Q: What surface does this minibinder cover on its target, the Lamiales protein called Regulator of Vps4 activity in the MVB pathway?

A: Mainly one face of a helix near the N-terminus, where hydrophobic and polar side chains alternate.

Q: Here is the target: MLASLAISRIAIIKNLHTVKCSQAESDVIQLLKLGHQNQAIVRVEQVIKEQNILDAYVLIENYCYLLVERAEMVKNSRECPAELKETVSTLIFAASRCADFPELQEIRVLFTSKFGKEFAKSSVELENNCTVYPKMIQRFSTQQPSLESRQNLLKQIAKHNGITLQLDHDEVFDISNTVKQKDEQLHMHTSNE

And here is the starting binder: MSRREKKKRARRLFAELVEQYKKGYGLTDEQSAMLEAGLRNDAYEKFDDLDEIERFLRIFIRQ

A model of the two together, with the target as the first chain:
């Protein structure tokens, strides 16, 4: 079954992104240990991106398990069953955003053929009244993570690794805003002690 | 084919699959080794039989 092959591919892809996430987190930890907090706040963006990708694949995996469970309902239906509209539309959307996932592309092709090009198009383009799961849209978003999200994850990473952060929001806030507005490549931080 | 030979072939197939991902994603040697270890651990937990593991790997290795 094509959904079962997709689940197997997801296991491979999740291993890949677990490795990338761990390396990005290691890079952040190293920057923090060297006292390079401004560089660490920039680098932590990659940790967030990898976490979002992993979460997206967990969602895809869960939808694929539901397809395996409901295989006869899908096979025997001429129209997409109401209870599977979210699943089908969300997998079509995910397929349009995933490079190098052949089994998911095949699922998209099958659903497009079976349930129609207009349903598939609305799922890919996120037209009004689409049934794509909003959290999947969020996980594939290309928007830069907010400064608050990056700071919160950085604090969590530092806490778990016994590193003292020197993020004084009141004193650093004005400098951080100016630097962020001009160029995210500027470094300003203090070492701890 | 002996169990030893099957295990050696499976290791070559894991390396081949990982090499495809290394090229596609620009992985370092360290990242590739971590990926290979993770894939092996998952496969040995999931499958009881080295023949099943080989069939699995050949499905996902690009020709």
């Amino acid at each position: 079954m094509l959904a079962s092959l997709a689940i197997s591919r997801i296991a491979i892809i999740k291993n890949l992104h677990t490795v990338k996430c761990s390396q990005a987190e290691s890079d952040v930890i190293q920057l923090l240990k060297l006292g390079h907090q401004n560089q660490a706040i920039v680098r932590v963006e990659q940790v967030i991106k990898e976490q979002n990708i992993l979460d997206a694949y967990v969602l895809i995996e869960n939808y694929c398990y539901l397809l395996v469970e409901r295989a006869e309902m899908v096979k025997n239906s001429r129209e997409c069953p109401a209870e599977l509209k979210e699943t089908v539309s969300t997998l079509i959307f995910a397929a349009s955003r995933c490079a190098d996932f052949p089994e998911l592309q095949e699922i998209r092709v099958l659903f497009t053929s079976k349930f129609g090009k207009e349903f598939a198009k609305s799922s890919v383009e996120l037209e009004n009244n689409c049934t794509v799961y909003p959290k999947m849209i969020q996980r594939f978003s290309t928007q830069q993570p907010s400064l608050e999200s990056r700071q919160n994850l950085l604090k969590q990473i530092a806490k778990h690794n016994g590193i003292t952060l020197q993020l004084d929001h009141d004193e650093v806030f004005d400098i951080s805003n100016t630097v962020k507005q001009k160029d995210e490549q500027l470094h300003m931080h203090t070492s701890n002690e | 084919m002996s169990r030893r030979e099957k295990k050696k072939r499976a290791r070559r197939l894991f390396a081949e699959l990982v090499e495809q991902y290394k090229k596609g994603y620009g992985l370092t040697d360290e990242q590739s080794a971590m990926l290979e270890a993770g894939l092996r651990n998952d496969a040995y937990e999931k499958f009881d039989d080295l023949d099943e593991i080989e069939r699995f790997l050949r499905i996902f290795i690009r020709q």

How do they meet?

A: The binder's three helices and a loop lie along the target from L5 to V19. All structures and outcomes here are computed, with no affinity measurements behind them. Each mutant is compared with the parent sequence, the best design up to that point.

Q: Do L27→F and E30→W leave the binder's affinity intact?

A: No, predicted affinity drops. In the loop, F27 keeps leucine's contact with target L16 and adds V19 and K20, while W30, like the glutamate, only grazes target Q23. The added contacts don't explain the loss.

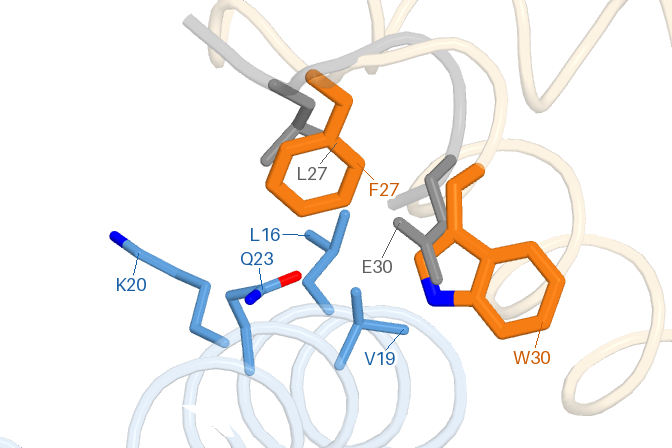
L27→F and E30→W near target L16, V19, K20 and Q23, with old side chains gray, new ones orange and target residues blue. In every panel, a dashed line is a polar contact in that particular model; the description keeps to bonds found in a majority of the models.

Q: How's binding affected by Y25→F and L27→Y?

A: Very negatively, in the prediction. Both original residues rest on target L16, and the mutant has no reliable pose. Losing a hydroxyl at 25 or crowding the loop at 27 could be responsible.

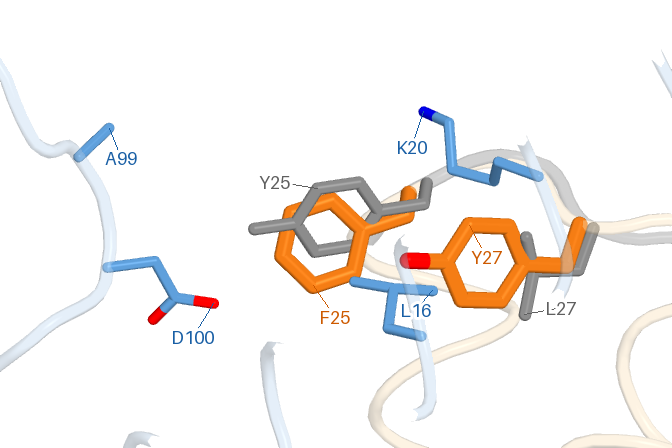
Y25→F and L27→Y overlaid on the parent's pose, near target L16, K20 and D100.

Q: Would you expect K46→R and F60→H to loosen the binder's hold?

A: No, they are predicted to tighten it. H60, in helix 3, keeps phenylalanine's packing on target S8, R9 and I12 and adds hydrogen bonds to S8 and R9, including a backbone bond. Binder L17 also reaches target I12, while position 46 stays peripheral. A polar ring plausibly suits this partly polar patch, though neither mutation is tested alone. Both carry forward.

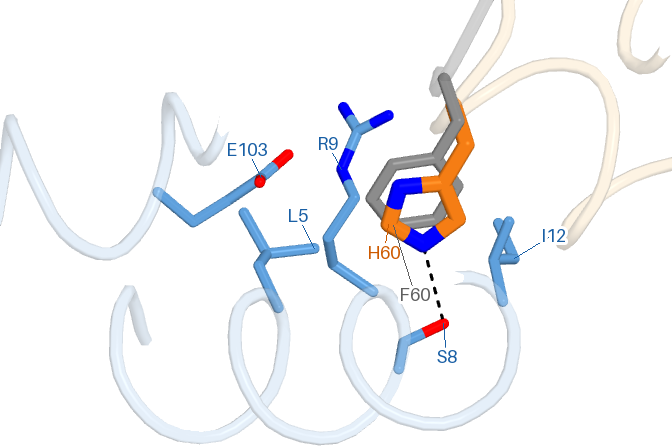
F60→H beside target S8, R9 and I12.

Q: Are Q31→E and H60→F gain-of-affinity substitutions?

A: No, predicted affinity is about the same. F60 loses the hydrogen bonds but adds target L5, and E31 adds target Q23 to its V19 contact. These changes may offset each other, or histidine's bonds may matter less than they appear to. The parent stays.

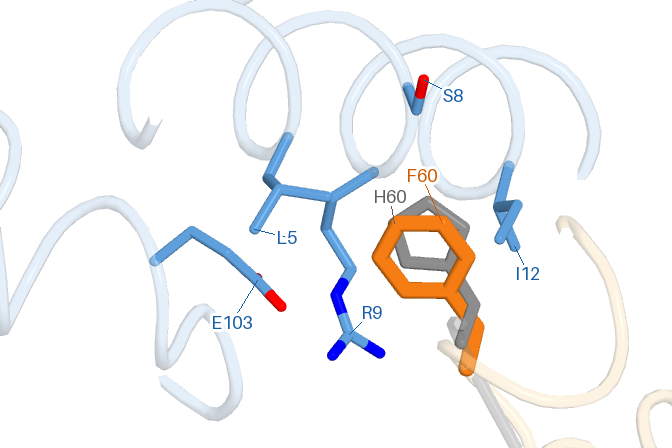
H60→F beside target L5, S8, R9 and I12.

Q: Does affinity survive Y25→P and E30→D?

A: No, predicted affinity falls sharply. P25 gives up tyrosine's packing on target L16 and merely brushes K20, while D30 loses a marginal contact with target Q23. Proline is the likelier culprit, since it removes the ring and may distort helix 1.

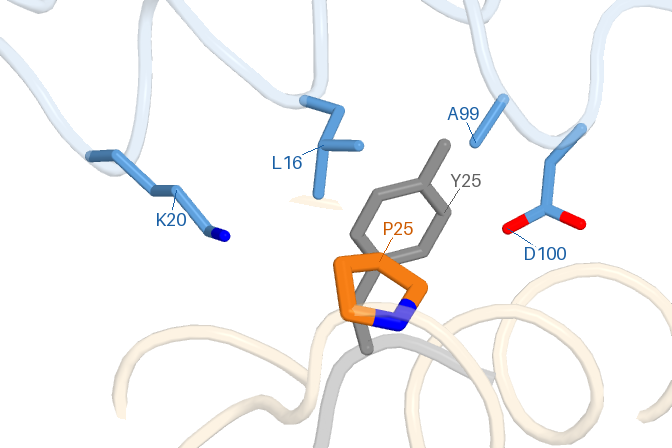
Y25→P near target L16 and K20.

Q: How's binding affected by D42→N?

A: The predicted effect is strongly negative. In the parent sequence, D42 of helix 2 only skims target A11 and N15, and asparagine skims just N15. That small difference doesn't account for so large a loss.

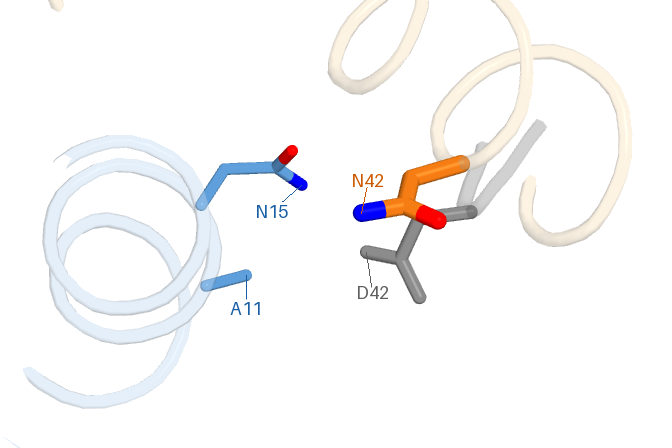
D42→N beside target A11 and N15.

Q: Would you expect D42→T to loosen the hold?

A: No, the modelled hold tightens. Threonine turns a glancing contact into a hydrogen bond with target N15, although binder H60 loses a bond to target R9. Since asparagine is also neutral, removing the charge seems insufficient, and the placement of the hydroxyl probably matters. T42 is kept.

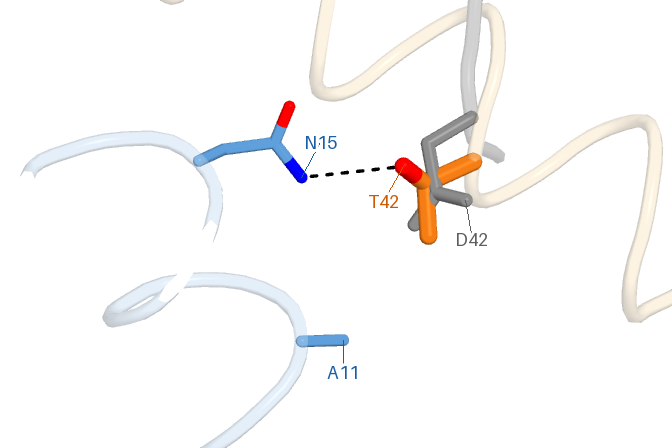
D42→T beside target A11 and N15.

Q: Do R11→K and M34→Q bring a gain in affinity?

A: No, computed affinity is essentially unchanged. Binder position 11 has no lasting target contact either way, and glutamine lies against target V19 as methionine does, perhaps using its methylene groups. Neither mutation is adopted here.

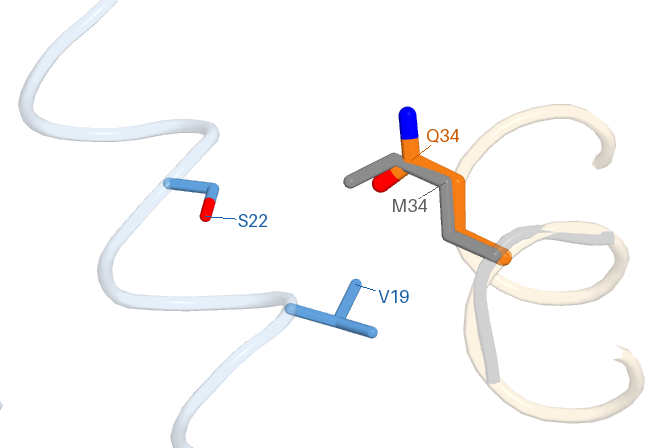
M34→Q near target V19 and S22.

Q: Do Q31→M, M34→Q, L39→V and I59→T leave affinity intact?

A: Predicted affinity actually increases. M31 extends glutamine's contact with target V19 to K20 and Q23. Q34 stays on target V19, V39 retains target I12 and N15, and T59 largely lets go of target L5. Binder H60 now hydrogen-bonds to target R9 and E103 as well as S8. Methionine's reach may help, but the credit is shared, and all four enter the parent sequence.

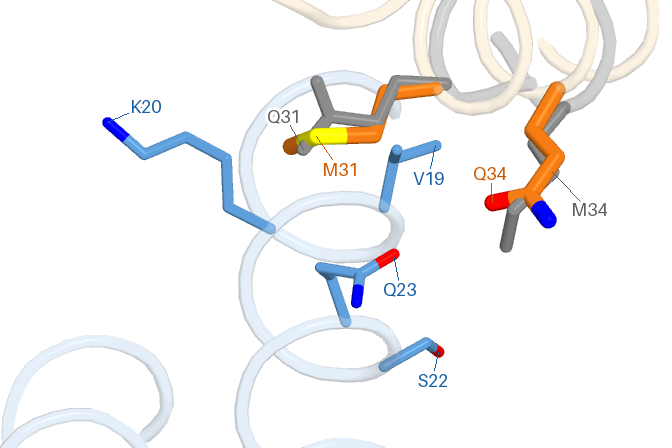
Q31→M and M34→Q near target V19, K20 and Q23.

Q: How's binding affected by M31→L?

A: Very negatively, by prediction. Leucine keeps target Q23 but loses V19 and K20. Glutamine, glutamate and methionine all reach V19 from here, so a long side chain without early branching seems more important than hydrophobicity alone.

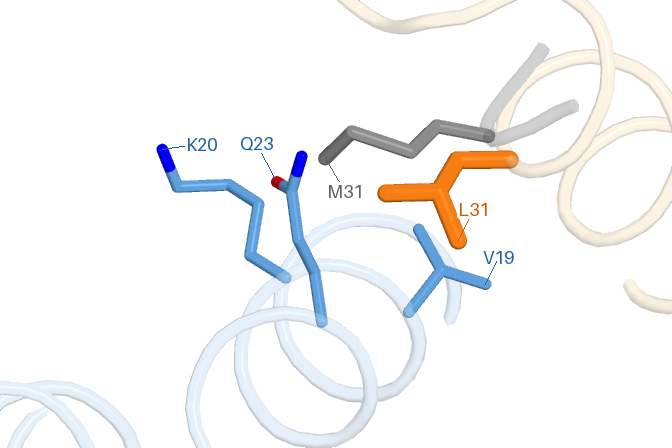
M31→L beside target V19, K20 and Q23.

Q: Would you expect L35→G to loosen the hold?

A: Yes, it is predicted to loosen. Leucine sits against target N15 and L16, which glycine hardly reaches. Other contacts shift too: binder L27 leaves target L16 and H60 loses its bond to target S8. Glycine probably leaves a gap and makes helix 2 less stable.

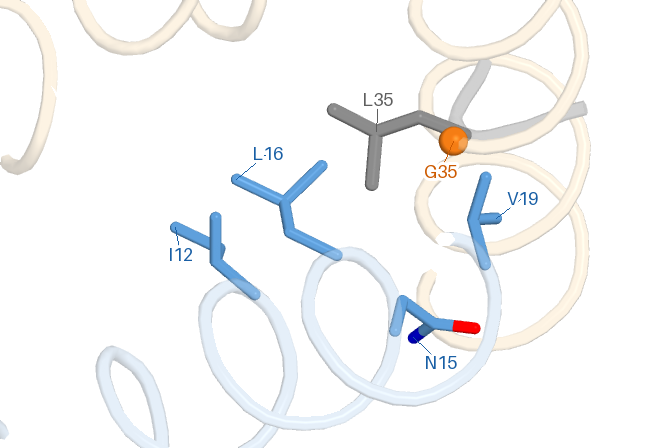
L35→G near target I12, N15, L16 and V19.

Q: Is the combination of Y25→E, Q34→I, F56→L and H60→Q a gain in affinity?

A: No, predicted affinity is much lower, and the pose is uncertain. Three rings disappear: Y25, which covers target L16 and by now hydrogen-bonds to D100; F56, on target S8 and I12; and H60, with its polar network. Position 34 also changes over target V19, so no single cause stands out.

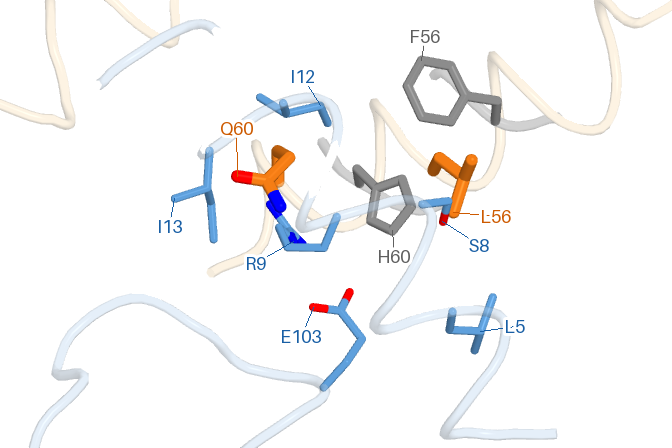
H60→Q and F56→L overlaid on the parent's pose, near target S8, R9, I12 and E103.

Q: Is affinity intact after T42→R, R46→E, H60→T and R62→L?

A: No, it drops steeply in the prediction, with no dependable placement. The mutations replace T42's hydroxyl at target N15, reverse the charge at 46 near target E61, shorten position 60 and remove R62's salt bridge to target D100. Any of these might contribute.

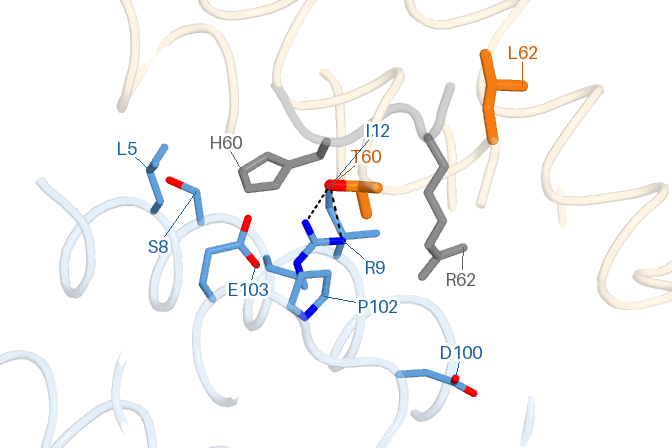
H60→T and R62→L near target S8, R9, D100 and E103.

Q: How's binding affected by Y21→W, Q34→E, L35→Q and R62→K?

A: It is predicted to suffer greatly, and no convincing pose emerges. Y21 packs on target I12 and L16 and hydrogen-bonds to R9, whereas tryptophan is bulkier and lacks the hydroxyl. Q35 and E34 add polarity near target L16 and V19, though K62 keeps its positive charge. Their effects can't be separated.

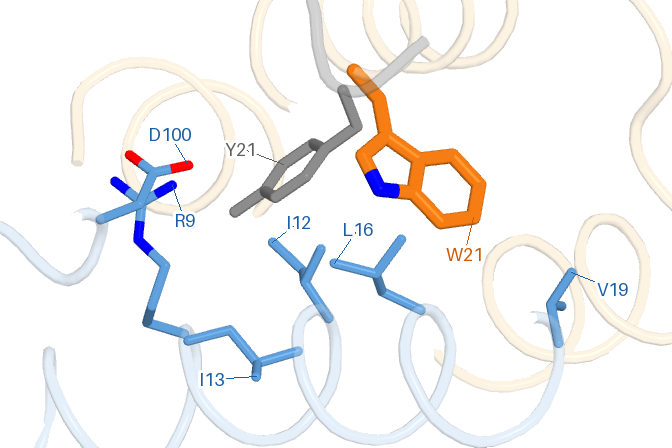
Y21→W overlaid on the parent's pose, near target R9, I12 and L16.

Q: Would you expect Y21→G to loosen the hold?

A: Yes, the modelled hold loosens greatly. Glycine loses the bond to target R9 and the packing on I12, keeping only a trace of contact with L16. Binder H60 also loses its bond to target S8. Tyrosine appears to suit this spot by covering hydrophobic residues while offering a hydroxyl to arginine.

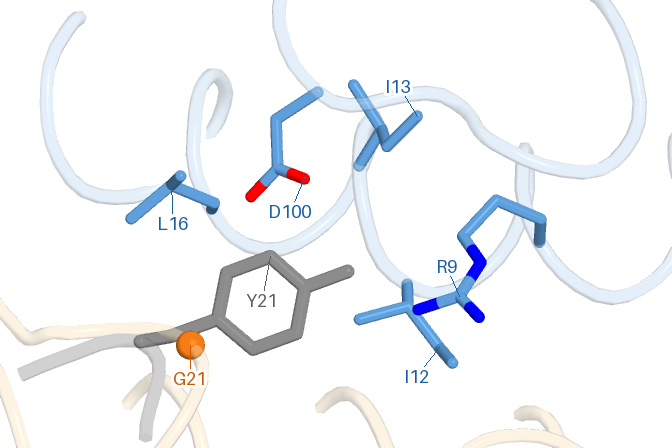
Y21→G beside target R9, I12 and L16.

Q: Do L17→N, V39→E, H60→F and R62→Y improve affinity?

A: No, predicted affinity is greatly reduced, and the binder's placement is unresolved. L17 and V39 both pack on target I12, where an amide and a charge probably fit poorly. H60's hydrogen bonds and R62's salt bridge to target D100 are also given up. F60 is tolerated in earlier designs, so it is a weaker suspect.

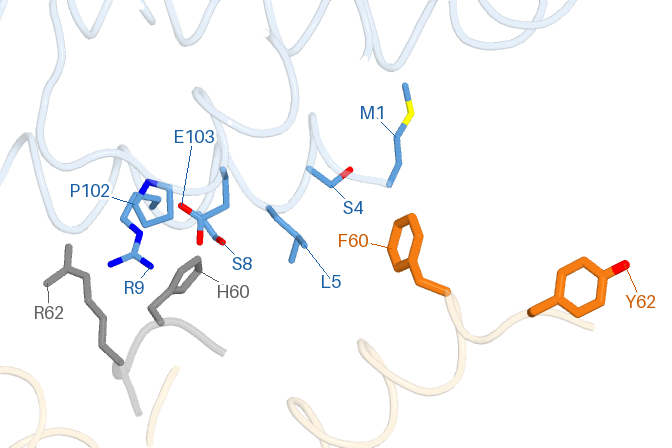
H60→F and R62→Y overlaid on the parent's pose, near target S8, R9 and E103.

Q: Does L35→I leave affinity intact?

A: No, predicted affinity drops sharply. Isoleucine keeps target N15 and L16 and adds V19, but binder L27 loses target L16, M31 loses target Q23 and H60 loses its bond to target S8. Glycine also disturbs these neighbors, suggesting that leucine's shape helps seat them.

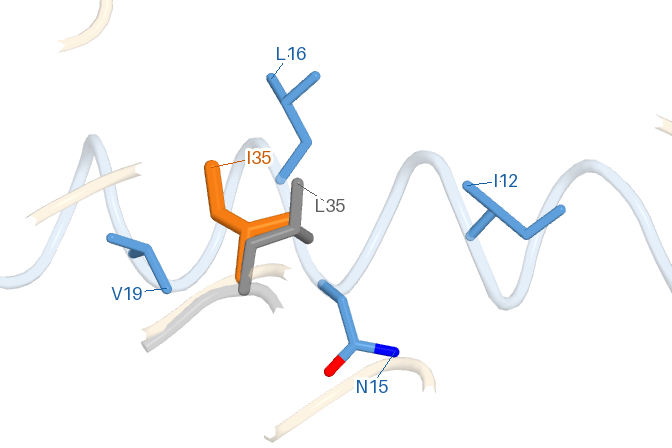
L35→I near target N15, L16 and V19.

Q: Which design is best overall?

A: The one carrying Q31→M, M34→Q, L39→V, D42→T, K46→R, I59→T and F60→H. It has a confidently modelled interface and is predicted to bind far better than the start: MSRREKKKRARRLFAELVEQYKKGYGLTDEMSAQLEAGVRNTAYERFDDLDEIERFLRTHIRQ

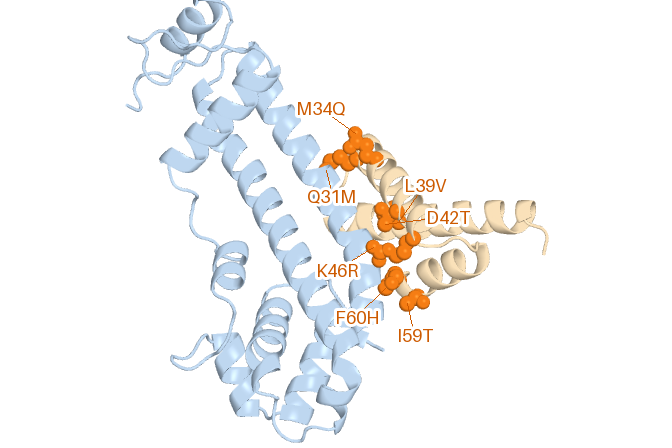
The final complex, with the target pale blue, the binder pale orange and side chains that differ from the start as orange spheres.

Q: What does this target want from a binder?

A: The predictions favor well-fitted hydrophobic cover over target I12, L16 and V19, bordered by polar partners. Single mutations support tyrosine at binder position 21, a long, flexible residue such as methionine at 31, leucine at 35 and threonine at 42 for target N15.

Evidence from combined mutations is less direct. It favors keeping binder L17, V39 and F56 on target I12, Y25 and L27 on target L16, a ring at 60 beside target S8 and R9, and R62 opposite target D100. Position 34 accepts methionine or glutamine.

The predictions disfavor glycine at 21 or 35, asparagine at 42 and, less certainly, aromatics at 27 or new polarity over the hydrophobic strip. Even conservative swaps, such as leucine at 31 or isoleucine at 35, can be costly, and extra contacts don't guarantee tighter predicted binding.